# Mutations in a minibinder directed at ketosteroid isomerase

Target, ketosteroid isomerase: MVAAAAPPAIAQARKQEDTPITVQSDEAKNKEIIREGFAKWANGTGSFFDLLADDVEWTITGSSPISKTYTSRQQFLEEAIAPINERLSVRIVPSVRGIYADGDMVIALWDGTATAKDGKPYNNIYSWYMTLKNGRIVKVVAFFDTIDLADLWRRIPSE

Starting minibinder, 65 residues: VKITDAEIEAMDHGDLLKAAKRVTKALKAKHGKEGEKAGLEGINFMYQAPIETQREILRELLALQ

The site comprises target helices bearing Trp41, Phe48, Phe49 and residues from Leu77 to Asn85, together with the Gly44–Ser47 loop. From binder helix 3, Asn44 and Phe45 meet this loop, Tyr47 lies against target Leu77, Ile81 and Ala82, and Gln48 reaches the three aromatic residues. From binder helix 2, His13 hydrogen-bonds to target Asn85 and Lys21 forms a salt bridge with target Glu78.

All structures and binding effects described here are computed predictions, not experimental findings. Each trial modifies the parent, the best design up to that point, and is compared with it.

## Trial 1: Leu17→Phe

The predicted binding call for Leu17→Phe is a loss. In the parent, this helix 2 leucine only grazes target Ala82, and the variant cannot be placed reliably on the target. A rigid aromatic ring may fit poorly here, although so light a contact leaves the cause uncertain.

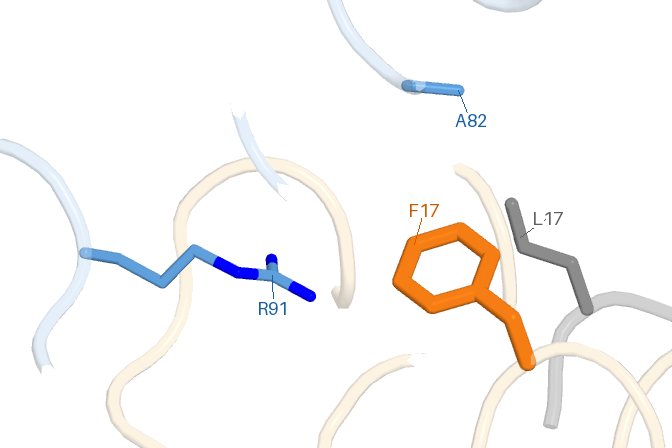
Leu17→Phe, with the old side chain in gray, the new one in orange, and target Ala82 and Arg91 in blue. The close-ups each come from a single predicted structure, whose polar contacts are dashed; the description keeps to bonds found in a majority of the models.

## Trial 2: Gly14→Met

With Gly14→Met, the complex is expected to form less readily. Binder Gly14, in helix 2, lies just within reach of target Glu86, and methionine leaves no well-defined binding mode. There may be little room for a side chain where this helix approaches the target.

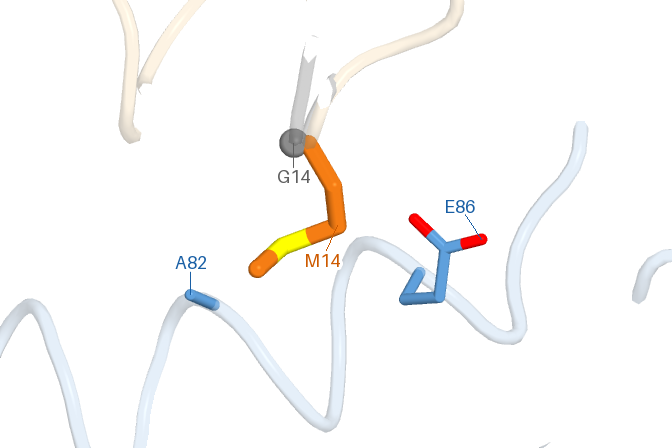
Gly14→Met beside target Ala82 and Glu86.

## Trial 3: Asp12→Asn + Phe45→Ile + Gln54→Ser

Together, Asp12→Asn + Phe45→Ile + Gln54→Ser loosen the binder's modelled hold. In the parent, Phe45 covers target Gly44, Thr45 and Gly46, Asp12 brushes target Lys117, and Gln54 in helix 4 makes no lasting contact. The variant's placement is uncertain. Branched isoleucine may cover a glycine-rich loop less well than a flat ring, but its effect is not isolated.

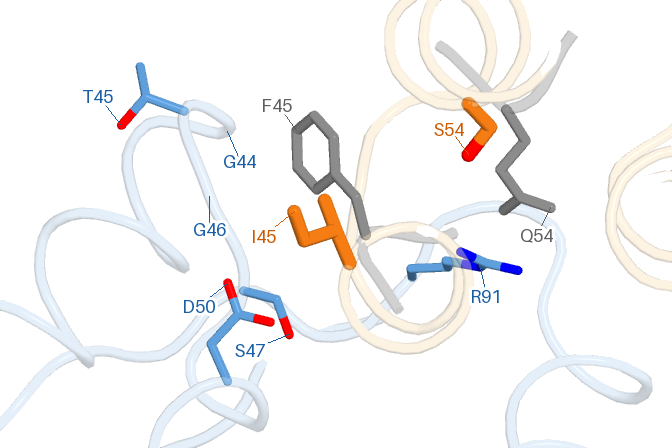
Phe45→Ile + Gln54→Ser with target Gly44 to Ser47, Asp50 and Arg91.

## Trial 4: Ala49→Arg

For Ala49→Arg, the prediction is a large gain in binding. Alanine, in the loop after binder helix 3, scarcely reaches target Arg91. Arginine rests against target Gly46 and hydrogen-bonds to its backbone, while its own backbone bonds to Arg91.

The binder also shifts. Its Asp12 meets target Ser89, and its His13 gains contact with target Leu88 and a backbone-to-backbone hydrogen bond with Ser89. Binder Lys21 loses its salt bridge to target Glu78, and binder Phe45 leaves target Thr45 and Gly46. The gain may owe as much to this new seating as to the arginine side chain. The variant becomes the parent.

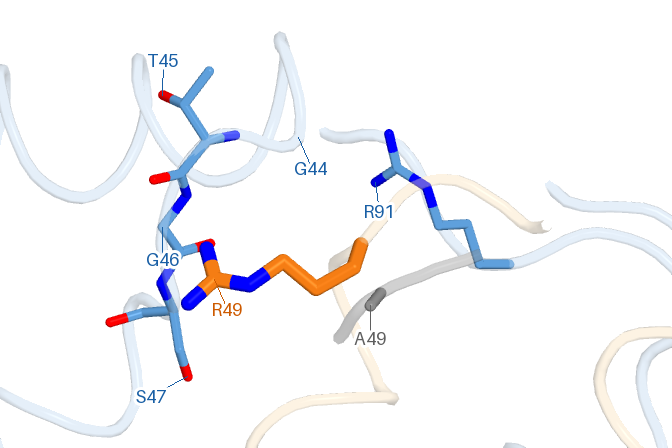
Ala49→Arg with target Gly44 to Ser47 and Arg91.

## Trial 5: His13→Asn

After His13→Asn, the complex is predicted to form more readily. Histidine hydrogen-bonds to target Asn85 and lies along the target's Leu88–Arg91 loop. Asparagine keeps the backbone pairing with Ser89, touches Ser89 and Arg91, and bonds to the backbone of Asn85. Its compact amide may offer a hydrogen-bond geometry that offsets the smaller contact surface. Asn13 joins Arg49 in the parent.

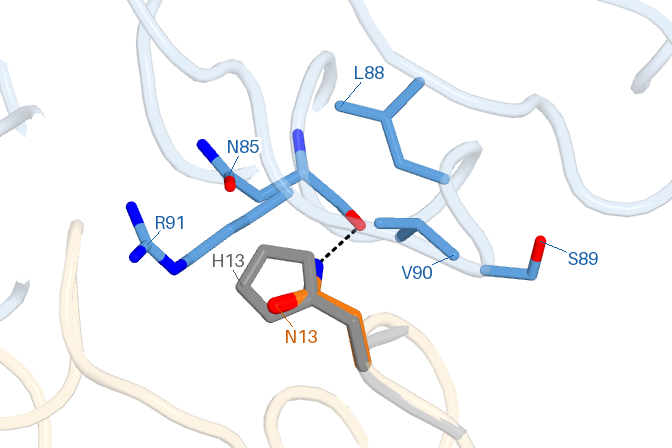
His13→Asn with target Asn85 and Leu88 to Arg91.

## Trial 6: Gln48→Asn

Gln48→Asn makes the computed hold much looser. Binder Gln48 nestles among target Trp41, Ser47, Phe48 and Phe49, hydrogen-bonding to Ser47 and the Phe48 backbone, while its main chain bonds to target Arg91. The variant has no dependable placement. Asparagine is one methylene shorter and, in this parent, may be unable to reach the same partners without disturbing neighbouring contacts.

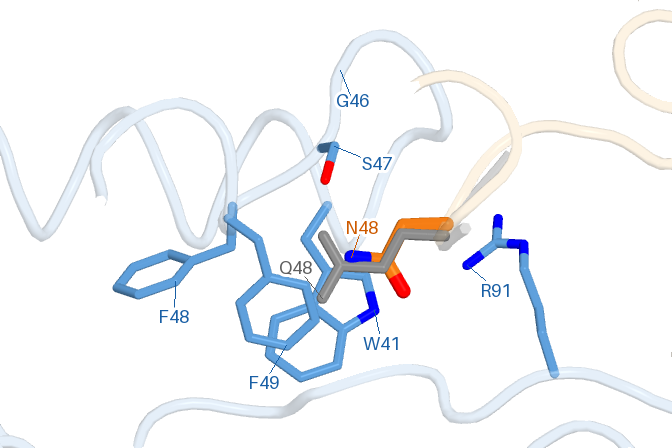
Gln48→Asn with target Trp41, Gly46 to Phe49 and Arg91.

## Trial 7: Asp12→Glu

The computed call for Asp12→Glu is a large loss of binding. Asp12, in the loop before binder helix 2, touches target Ser89 and forms a salt bridge with target Lys117. Glutamate yields no convincing complex. Since the charge is unchanged, side-chain length probably matters, either for these contacts or for the binder's local shape.

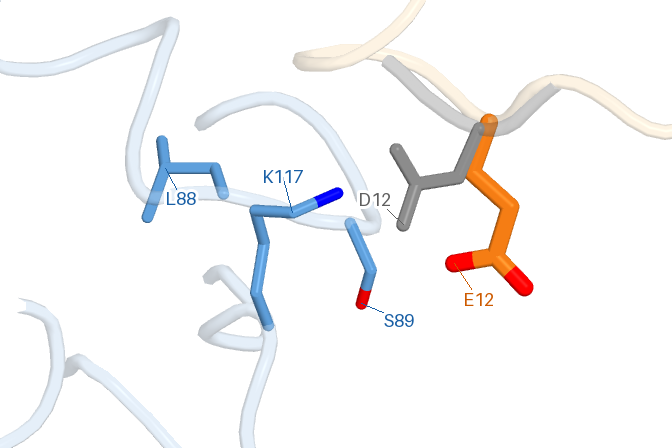
Asp12→Glu, with the variant superposed on the parent's pose, near target Leu88, Ser89 and Lys117.

## Trial 8: Leu17→Met + Lys21→Met + Gln48→Phe

With Leu17→Met + Lys21→Met + Gln48→Phe, the complex is expected to form far less readily. In the parent, Leu17 contacts target Ala82, Asn85 and Glu86, Lys21 pairs with Glu86, and Gln48 supplies its hydrogen bonds. The variant binds differently in the model: its Met17 and Met21 lie around target Tyr100, and its Phe48 meets target Ile125. Replacing directional polar contacts with hydrophobic groups may remove what specifies the original site, though no single mutation can be blamed.

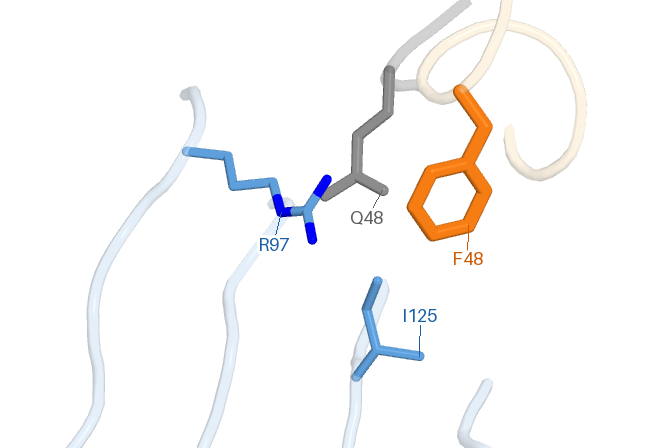
Gln48→Phe, with the parent superposed on the new pose, near target Arg97 and Ile125.

## Trial 9: Asp15→Asn + Lys21→Leu + Tyr47→Phe

The predicted effect of Asp15→Asn + Lys21→Leu + Tyr47→Phe is a much looser hold. The parent's Asp15 and Lys21 form salt bridges with target Lys117 and Glu86, respectively, and its Tyr47 rests on target Leu77, Ile81 and Ala82. The binder again relocates, with Leu21 against target Asp102 and Ile107, Phe47 against target Tyr100, Ile107 and Leu109, and its Asn15 lacking a stable partner. The missing charges plausibly contribute, but cannot be separated from the missing tyrosine hydroxyl.

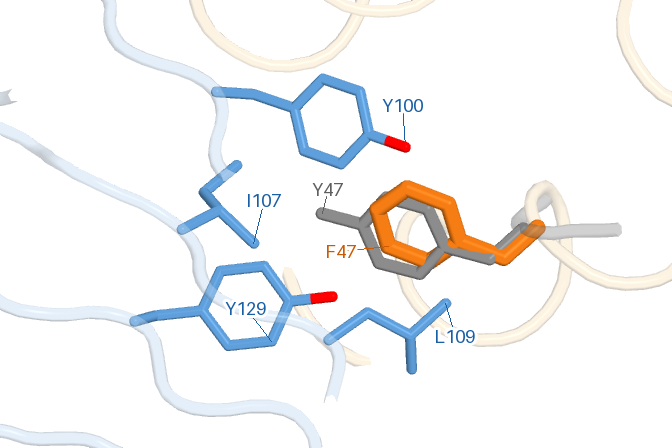
Tyr47→Phe, with the parent superposed on the new pose, near target Tyr100, Ile107, Leu109 and Tyr129.

## Trial 10: Asn13→Phe + Gln48→Asn + Arg49→Ala

The predicted binding call for Asn13→Phe + Gln48→Asn + Arg49→Ala is a gain. Binder Phe13 gives up the hydrogen bond to target Asn85 but spreads across Asn85 and Leu88 to Arg91, retaining the backbone pairing with Ser89. Binder Asn48 still touches target Trp41 and Ser47 and bonds to the Phe48 backbone, though the Ser47 hydrogen bond and Phe49 contact are gone. Binder Ala49 leaves target Gly46, yet positions 48 and 49 both keep their main-chain bonds to target Arg91.

Elsewhere, binder Asn44 exchanges a hydrogen bond with target Gln74 for bonds to Ser47 and Asp50. Binder Phe45 regains target Gly46, and binder Lys18 stops leaning against target Glu159.

Gln48→Asn, very costly alone, is thus accommodated in this combination. Broader packing at position 13 or a smaller neighbour at 49 may compensate. All three mutations are carried forward.

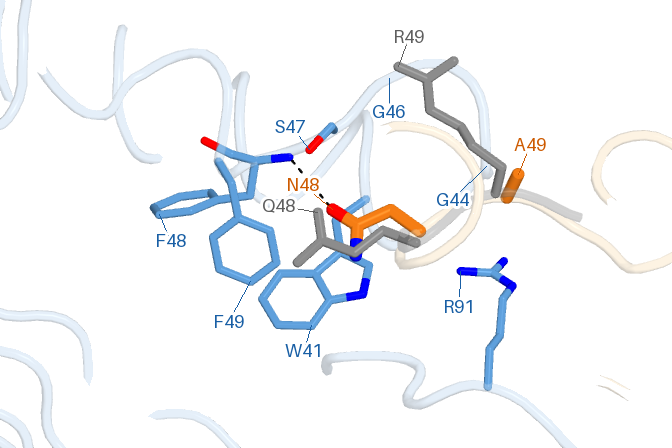
Gln48→Asn + Arg49→Ala with target Trp41, Gly44, Gly46 to Phe49 and Arg91.

## Trial 11: Gly14→Ser

Given Gly14→Ser, the complex is predicted to form much less readily. The parent's glycine makes a backbone-to-backbone hydrogen bond with target Leu88, whereas serine merely skims target Glu86. The binder slides, bringing its Phe13 to target Ala82 and its Lys21 to target Glu78. Its Asp12 leaves target Ser89, and Phe13 loses Leu88 and the Ser89 backbone bond. As with methionine, the likely difficulty is that a side chain obstructs close approach.

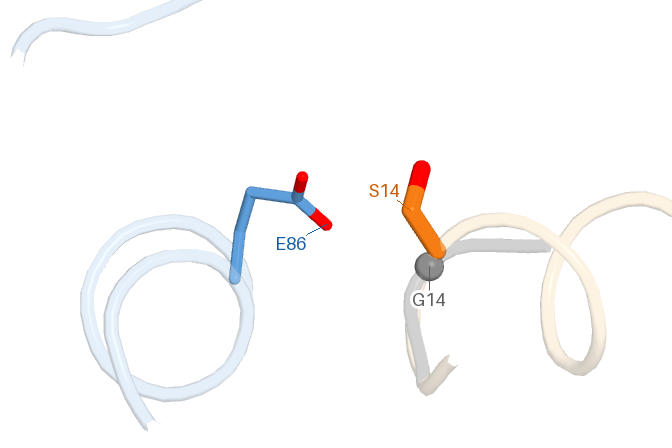
Gly14→Ser, with the parent superposed on the new pose, near target Glu86.

## Trial 12: Phe13→Asn + Lys18→Tyr + Leu40→Asp

Phe13→Asn + Lys18→Tyr + Leu40→Asp greatly loosens the modelled hold. The mutations remove the ring lying along the target's Leu88–Arg91 loop and a lysine that touches target Glu86 and forms a salt bridge with Glu159. They also put a carboxylate, possibly a repulsive one, where binder Leu40 grazes target Gln74 and Glu78. No reliable arrangement emerges. Asn13 was favourable in an earlier parent, and its share of this loss is unknown.

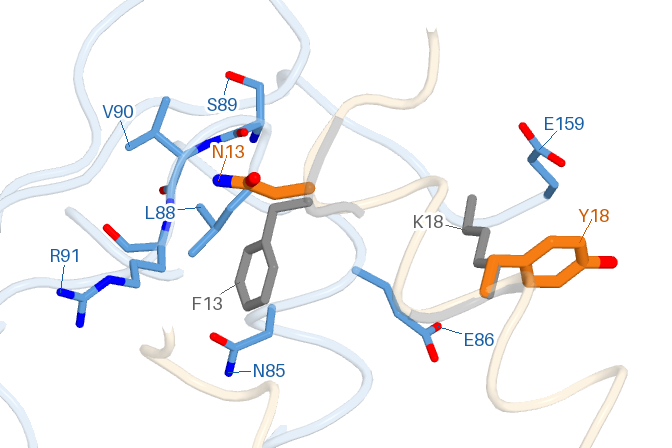
Phe13→Asn + Lys18→Tyr, with the variant superposed on the parent's pose, near target Asn85, Glu86, Leu88 to Arg91 and Glu159.

## Trial 13: Phe13→Met

For Phe13→Met, the computed result is a large loss of binding. Methionine still contacts target Leu88 to Arg91, but lacks the Asn85 contact and the Ser89 backbone pairing. Binder Asp12, Gly14 and Asp15 lose their respective links to target Ser89, Leu88 and Lys117, and new contacts from binder Phe45, Tyr47 and Asn48 do not make up the difference. A flexible chain may brace this end of helix 2 less well than the ring.

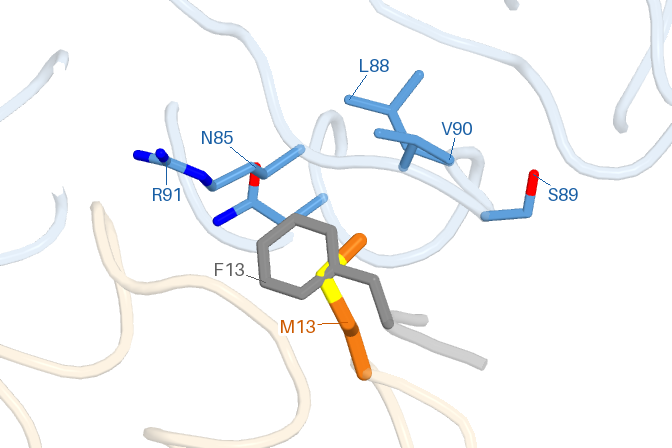
Phe13→Met with target Asn85 and Leu88 to Arg91.

## Trial 14: Asp15→Lys

With Asp15→Lys, the complex is expected to form less readily. Charge reversal removes the salt bridge to target Lys117, and the new lysine finds no steady partner. Binder Phe13 moves from target Leu88 towards Ala82 and Glu86, losing its Ser89 backbone bond. Binder Asp12 also leaves Ser89, while binder Lys21 pairs with target Glu78. The original salt bridge probably helps keep helix 2 against the target loop.

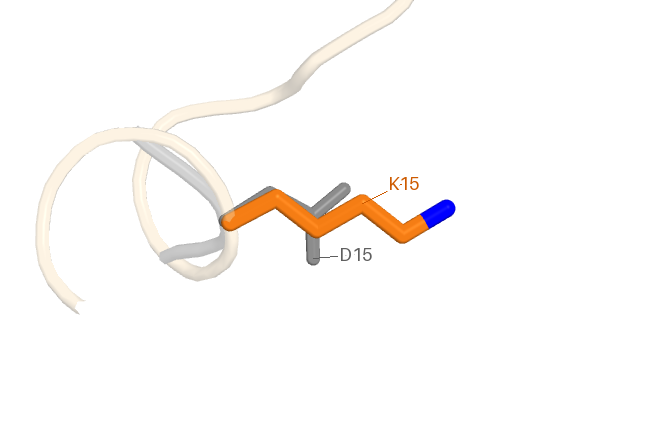
Asp15→Lys, with the parent superposed on the new pose and no target residue near enough to draw.

## Trial 15: Asn48→Val

Asn48→Val leaves the predicted hold far looser. Asparagine sits against target Trp41 and Ser47 and hydrogen-bonds to the backbone of target Phe48. With valine, the binder has no well-determined position. Valine's side chain cannot make that bond and its branching suits helices poorly, which suggests that this position needs a polar group despite its aromatic surroundings.

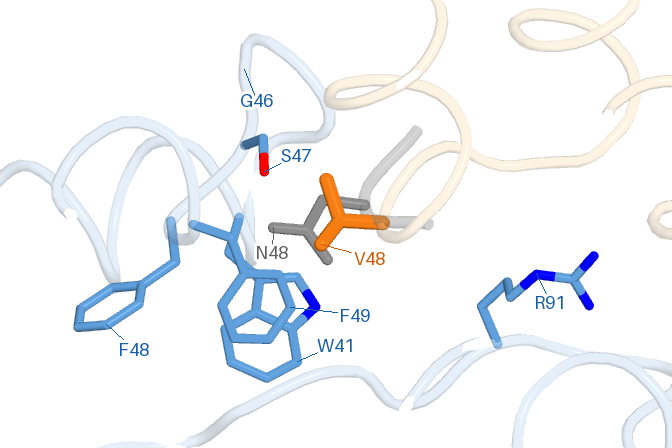
Asn48→Val with target Trp41, Gly46 to Phe49 and Arg91.

## Trial 16: Phe13→His + Asn48→Gln + Pro50→Ser

The prediction for Phe13→His + Asn48→Gln + Pro50→Ser is a large loss of binding. In the parent, Phe13 covers the target's Leu88–Arg91 loop, Asn48 bonds to target Phe48, and the loop residue Pro50 rests on target Gly44. The variant, which amounts to the starting sequence with Ser50, cannot be placed with confidence. Both the reversions and a more flexible loop could contribute.

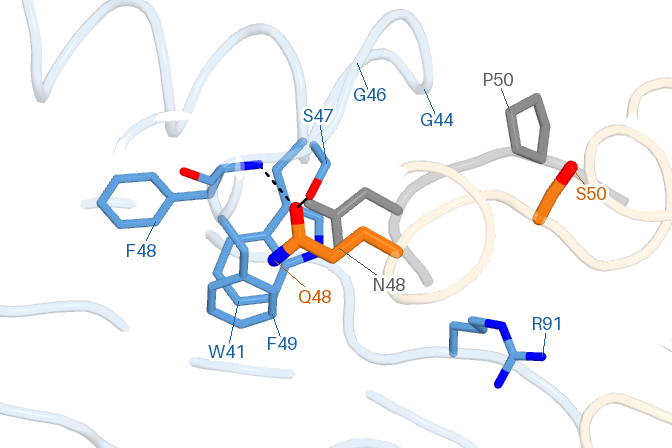
Asn48→Gln + Pro50→Ser with target Trp41, Gly44, Gly46 to Phe49 and Arg91.

## The resulting design: His13→Phe + Gln48→Asn

The best design comes from trial 10. Because position 49 returns to alanine, it differs from the start only by His13→Phe + Gln48→Asn. It is predicted to bind far better than the starting design, with a confidently modelled interface.

Final sequence: VKITDAEIEAMDFGDLLKAAKRVTKALKAKHGKEGEKAGLEGINFMYNAPIETQREILRELLALQ

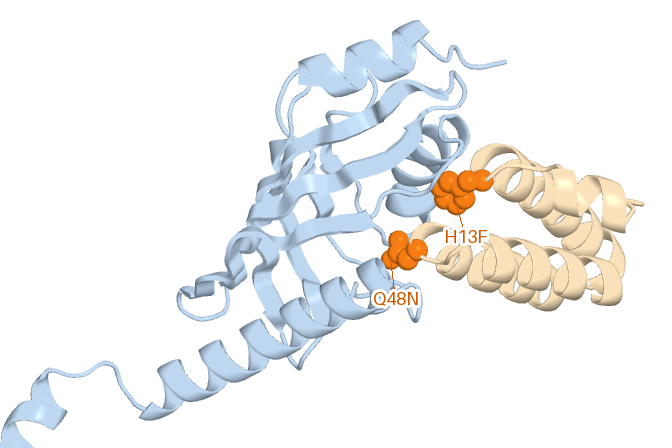
The final complex, with the target in pale blue, the binder in pale orange, and side chains that differ from the start as orange spheres.

## What the target wants from a binder

The predictions favour a binder whose helix 2 pairs its backbone with target Leu88 and Ser89. In the best design, this involves a phenylalanine ring at binder position 13, glycine at 14, and aspartates at 12 and 15 facing target Lys117. Binder Leu17, Lys18 and Lys21 add packing and complementary charge around target Glu86 and Glu159, although neither lysine is tested alone.

On helix 3, the predictions favour an amide at position 48 that bonds to the backbone of target Phe48. Its preferred length depends on context, with asparagine succeeding alongside binder Phe13 and Ala49. Binder Asn44 adds hydrogen bonds, while the rings of Phe45 and Tyr47, changed only in combinations, cover the target's glycine-rich loop and its helix around Ile81.

The predictions disfavour side chains at binder position 14, a longer acid at 12, methionine at 13, positive charge at 15, phenylalanine at 17 and hydrophobic replacements at 48. Combinations that trade salt bridges for nonpolar surface also fare poorly and can move the modelled binder to another patch of the target.